Q: What are the starting molecules, and how do they sit together?

A: The target is a PIN domain-containing protein from Balneolaceae, possibly just one domain of it: MTFLDTNICLDLLAKRSPWHEDAEQLVAFHIKKSMKLGVSTISIPILTFLLKRYHKEIDTKNVLCNLIKFIGLLDVNRKMTEAAINSTWKDIEDCMQYECARYHNALMIITRNKQDFNQSEIPVMTSAEWVKEFCN

The binder is a nanobody: QVQLVESGGGLVQAGGSLRLSCTASGRTSSIFMMAWFRQAPGKEREFLATVWWKTGTTYYMDSVKGRFTISRDKGKNTVYLQMDSLKPEDTAVYYCTAHSLDDYDKIYWGQGTQVTVSS

All structures and outcomes here are computed, not measured. Numbering runs sequentially along each chain, not by an antibody scheme.

The binder's CDR2 lies across target Pro123, Met125 and Glu133, while CDR1 touches target Pro123 and Phe134. CDR3 covers target Met35 and Leu107, and framework residues rest near target Glu121.

Q: Binder Tyr59 hydrogen-bonds to the backbone of target Phe117 and Ser120, and binder Leu101 touches target Met35 and Phe134. Is p.Tyr59Phe with p.Leu101Arg predicted to improve binding?

A: No, predicted binding is worse. Phe59 rests on target Pro123 and Val124 but has no hydroxyl for those bonds. Arg101 keeps target Phe134 and loses Met35, perhaps because a charged group suits that greasy spot poorly. Either mutation could be responsible.

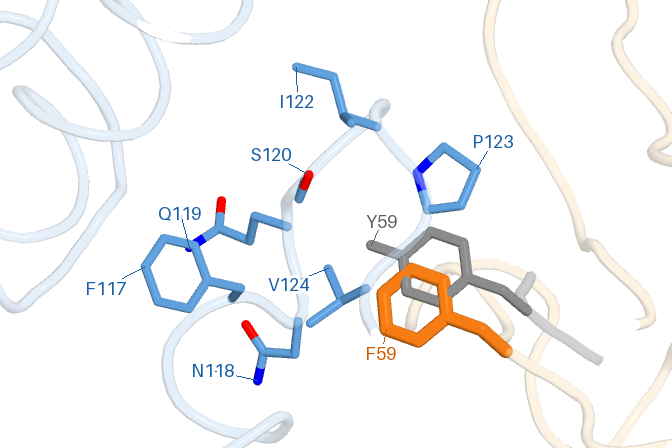
Close-up of p.Tyr59Phe near target Phe117, Ser120 and Pro123, with the old side chain gray, the new one orange and target residues blue. Only one of the repeated predictions is pictured each time, with dashes for its possible hydrogen bonds; the discussion ignores those that don't recur across predictions.

Q: Binder Tyr104 hydrogen-bonds to target Thr2 and lies against Met35 and Leu107. Does the binder bind better with p.Tyr104Val in the predictions?

A: No, worse. Val104 makes no lasting target contact, probably because it is too short.

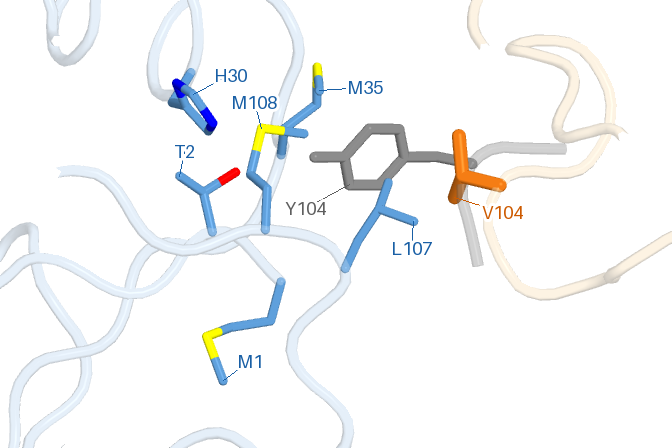
The p.Tyr104Val site beside target Thr2, Met35 and Leu107.

Q: Binder Leu101 and Tyr104 both touch target Met35. Is the mutant combining p.Leu101Tyr and p.Tyr104Met expected to retain less affinity than the parent sequence?

A: Yes, far less. It has no reliable modelled placement, so contacts cannot explain the loss or divide the blame.

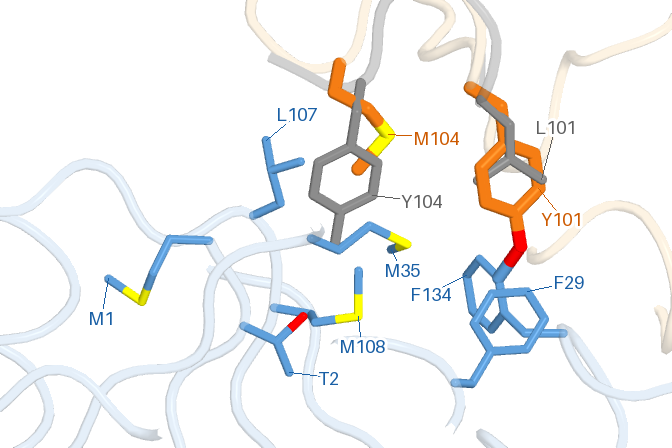
Close-up of p.Leu101Tyr and p.Tyr104Met with target Met35, Leu107 and Phe134.

Q: Does p.Tyr104Phe, at the binder residue bonded to target Thr2, improve predicted binding?

A: No, it's roughly neutral, and the parent sequence stays. Phe104 gives up that bond, keeps target Met35 and Leu107, and adds Met108, though a few contacts elsewhere lapse. The ring seems to matter more than the hydroxyl.

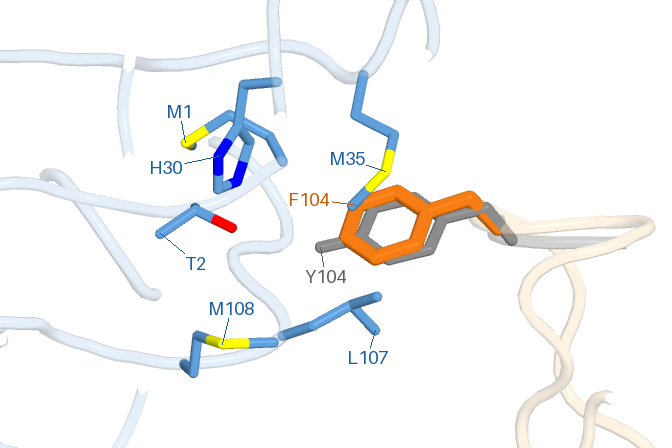
The p.Tyr104Phe site with target Thr2, Met35, Leu107 and Met108.

Q: Binder Asp102, in CDR3, has no persistent target contact. Is the binder predicted to bind better with p.Asp102Glu?

A: No, about the same, so it is not kept. Glu102 carries the same charge and likewise stays clear of the target.

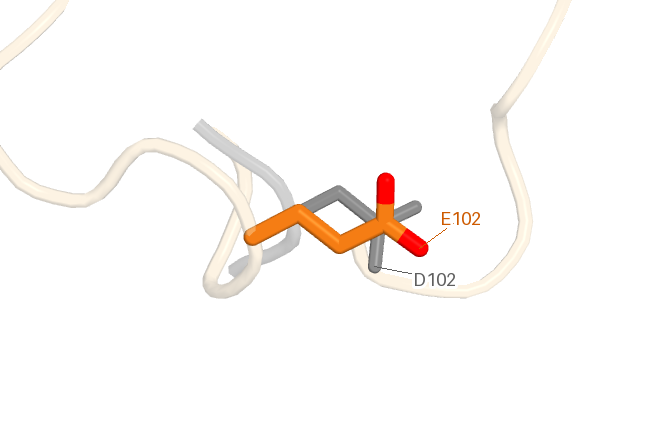
Close-up of p.Asp102Glu, with no target residue near enough to draw.

Q: Binder Tyr104 still spans target Thr2, Met35 and Leu107. Does the p.Tyr104His mutant retain less computed affinity?

A: Yes, far less. His104 only grazes target Leu107, and binder Leu101 loses target Met35. A smaller, more polar ring appears a poor match for this hydrophobic patch.

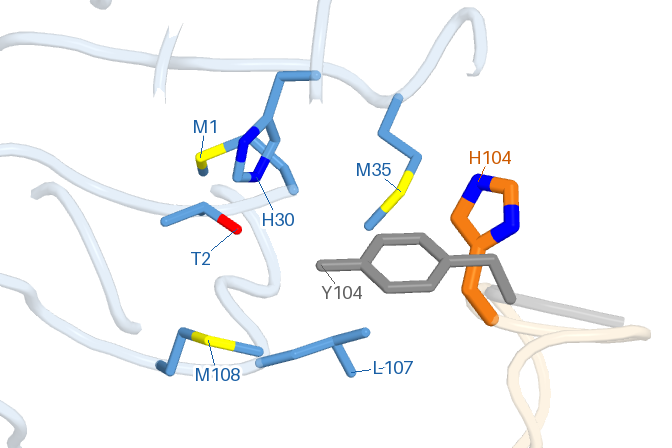
The p.Tyr104His site near target Met35 and Leu107.

Q: Binder Lys54, in CDR2, contacts target Glu133 and hydrogen-bonds to the backbone of Asn136. Should p.Lys54Thr improve binding, going by the predictions?

A: No, it makes predicted binding worse. Thr54 adds hydrogen bonds to target Glu133 but loses Asn136. Lysine's reach, and perhaps its positive charge beside a glutamate, may be worth more.

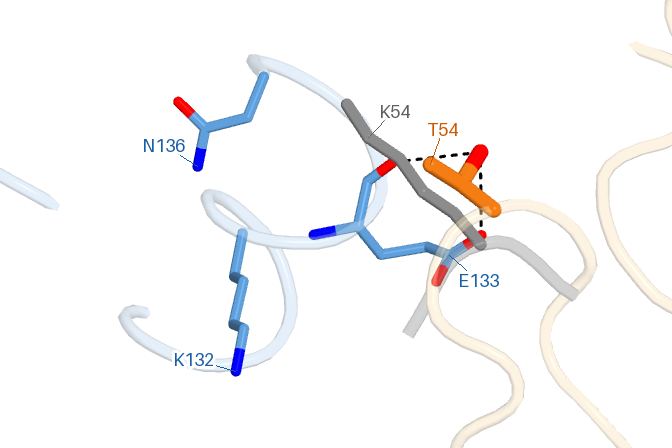
Close-up of p.Lys54Thr with target Lys132, Glu133 and Asn136.

Q: Binder Leu101 and Tyr104 together cover target Met35, Leu107 and Phe134. Is binding modelled as better with p.Leu101Val and p.Tyr104Leu?

A: No, far worse, with no dependable binding position. Shrinking both side chains may leave the patch underfilled, but no contacts are available to confirm that.

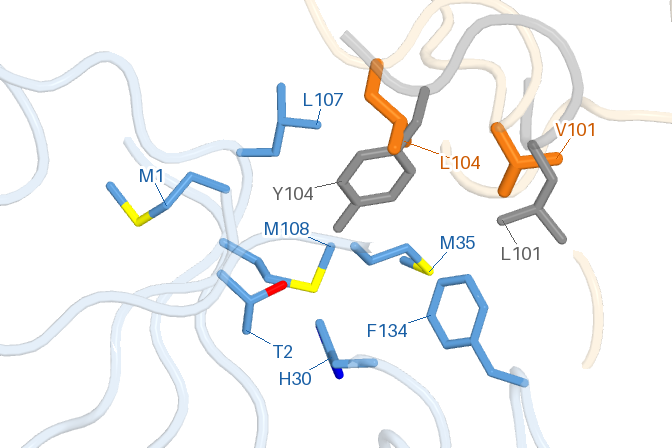
The p.Leu101Val and p.Tyr104Leu sites facing target Met35, Leu107 and Phe134.

Q: Binder Met33 and Tyr59 both rest on target Pro123. Does the mutant with p.Met33Leu and p.Tyr59Thr retain less predicted affinity?

A: Yes, far less, and its placement is uncertain. Threonine has a hydroxyl but probably lacks tyrosine's reach, although the two mutations cannot be separated.

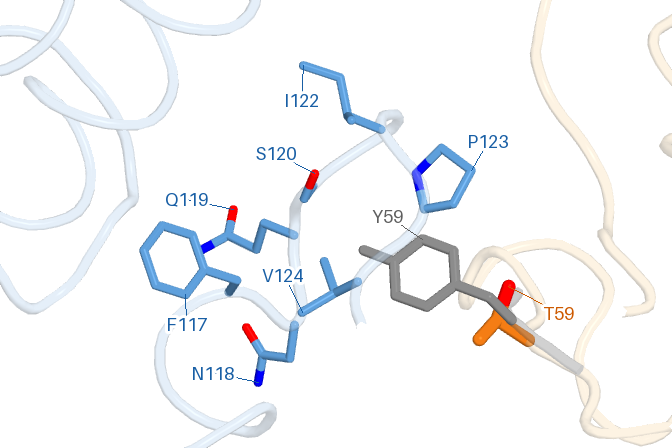
Close-up of p.Tyr59Thr near target Phe117, Ser120, Pro123 and Val124.

Q: Binder Thr57 just brushes target Glu129, and binder His99 just brushes target Leu107. Is p.Thr57His with p.His99Val expected to improve binding?

A: No, predicted binding is far worse, and no convincing complex emerges. Such faint original contacts don't explain why.

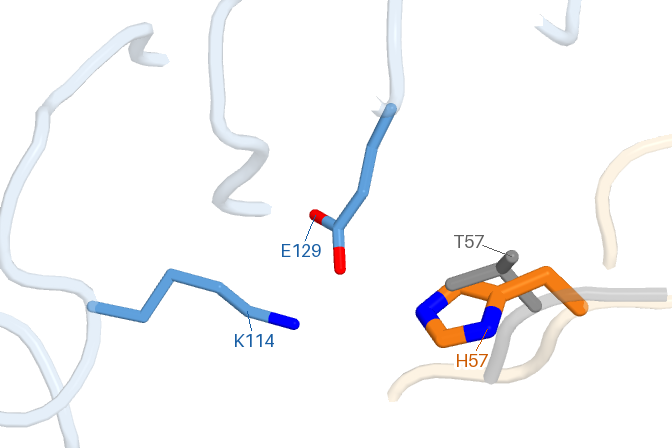
The p.Thr57His site with target Lys114 and Glu129.

Q: Is the binder predicted to bind better with p.His99Asn, at that CDR3 position skimming target Leu107?

A: Yes, better, and this becomes the parent sequence. Asn99 hardly touches the target either, but binder Asp105 gains a hydrogen bond to the backbone of target Met1, while binder Met33 leaves target Pro123. The benefit may be indirect, through how CDR3 settles.

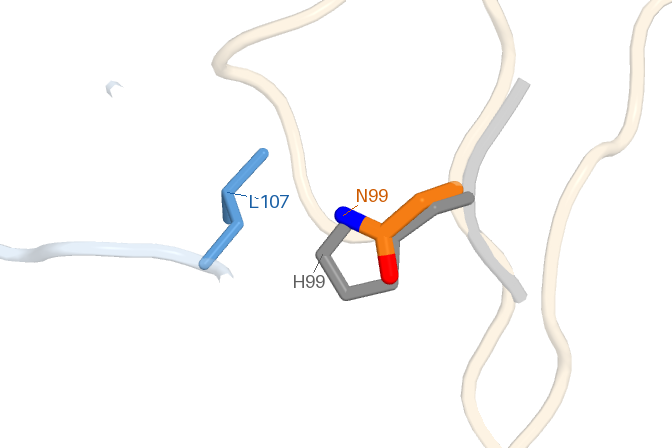
Close-up of p.His99Asn beside target Leu107.

Q: Binder Tyr104 now touches target Met1 as well as Thr2, Met35 and Leu107, and binder Ile107 grazes target Leu107. Does adding p.Tyr104Phe and p.Ile107Arg leave less predicted affinity?

A: No, it holds more, and both join p.His99Asn in the parent sequence. Phe104 trades the bond to target Thr2 for contact with Met108, Arg107 stays marginal, and binder Tyr59 picks up target Ile122. Since p.Tyr104Phe was neutral earlier, arginine may contribute, but it is never tested alone and its contacts offer no explanation.

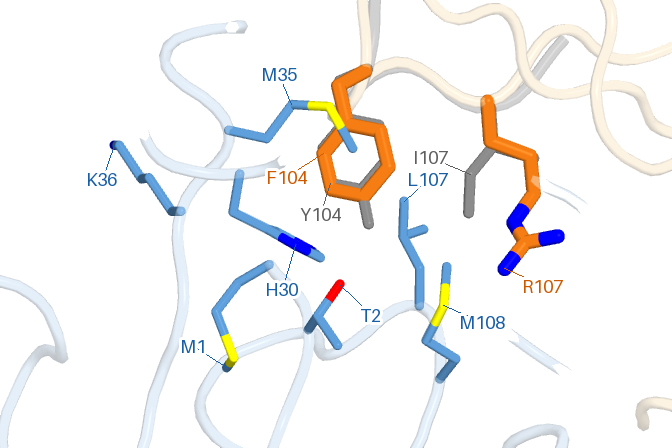
The p.Tyr104Phe and p.Ile107Arg sites with target Met1, Met35, Leu107 and Met108.

Q: Binder Tyr59 bonds to the backbone of target Ser120, and binder Leu101 touches target Met35 and Phe134. Do p.Tyr59Phe and p.Leu101Tyr improve computed binding?

A: No, they make it far worse. Phe59 keeps its nonpolar contacts without the hydrogen bond, Tyr101 loses target Met35, and binder Met61 loses target Ser120. These losses echo the first mutant, suggesting that the hydroxyl, leucine's fit or both matter.

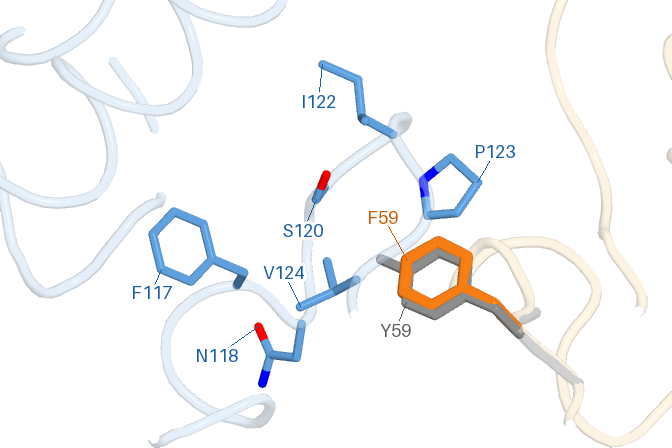
Close-up of p.Tyr59Phe with target Ser120, Ile122, Pro123 and Val124.

Q: Binder Lys54 and Tyr59 bond to the target backbone at Asn136 and Ser120, respectively. Is better binding predicted with p.Lys54His and p.Tyr59Leu?

A: No, far worse, and the binder finds no trustworthy position. Losing those bonds is a plausible cause, though neither mutation is isolated.

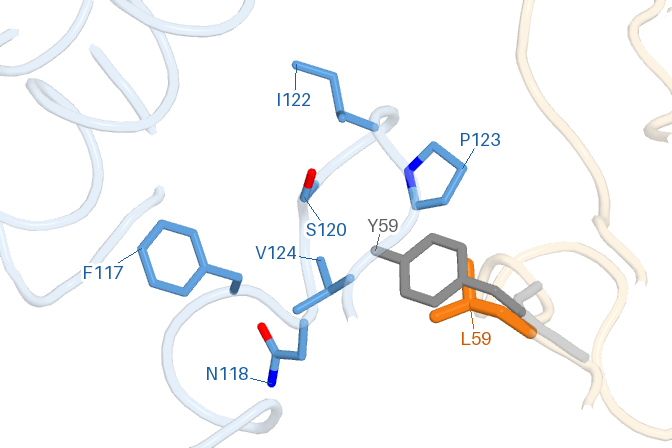
The p.Tyr59Leu site near target Ser120, Pro123 and Val124.

Q: Binder Phe32, in CDR1, meets target Phe134, and binder Trp52 spans target Met108, Pro123, Met125 and Glu133. Is the mutant with p.Phe32Ile and p.Trp52Leu expected to retain less affinity?

A: Yes, far less. Ile32 still touches target Phe134, but Leu52 loses Met108 and Pro123, and binder Trp53 loses its backbone bond to target Glu133. Leucine probably cannot cover what the broad indole does, though p.Phe32Ile may share the blame.

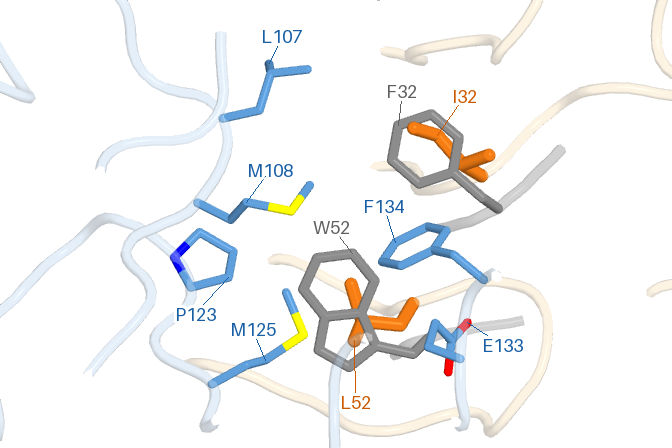
Close-up of p.Phe32Ile and p.Trp52Leu with target Met108, Pro123, Met125 and Phe134.

Q: Does p.Phe32Leu, at the binder ring resting on target Phe134, improve predicted binding?

A: No, it makes it far worse. Leu32 keeps that contact, but binder Leu101 loses target Phe134 and binder Phe47 loses target Pro123. The aromatic ring may help seat the wider interface.

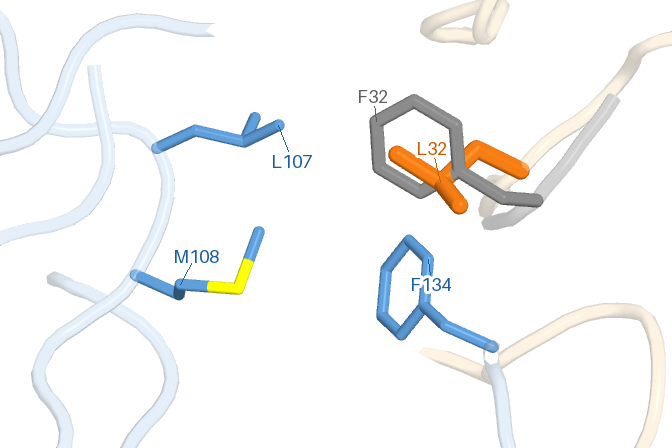
The p.Phe32Leu site with target Leu107, Met108 and Phe134.

Q: Which design comes out best?

A: The one carrying p.His99Asn, p.Tyr104Phe and p.Ile107Arg, which is predicted to bind far better than the start, with a confidently modelled interface: QVQLVESGGGLVQAGGSLRLSCTASGRTSSIFMMAWFRQAPGKEREFLATVWWKTGTTYYMDSVKGRFTISRDKGKNTVYLQMDSLKPEDTAVYYCTANSLDDFDKRYWGQGTQVTVSS

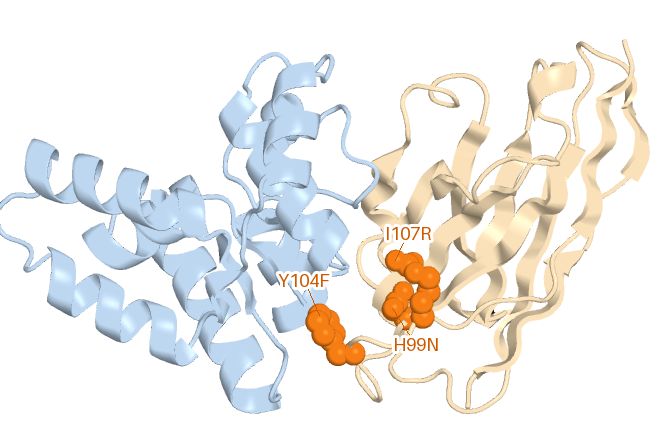
The whole final complex, with the target pale blue, the binder pale orange and side chains that differ from the start as orange spheres.

Q: What does this target want from a binder?

A: The predictions favor large hydrophobic rings on its nonpolar surface: binder Phe32 against target Phe134, and Phe or Tyr at binder position 104 over target Met35 and Leu107. They also favor long side chains reaching the target backbone, as binder Lys54 does at Asn136. Binder Trp52, Tyr59 and Leu101 look worth keeping, although each is changed only in combination. Binder Asn99 is preferred to histidine, and Arg107 is supported only alongside Phe104.

The predictions argue against leucine at binder position 32, valine or histidine at 104, and threonine at 54. Less directly, they discourage removing the hydroxyl at 59 or putting a bulky or charged residue at 101.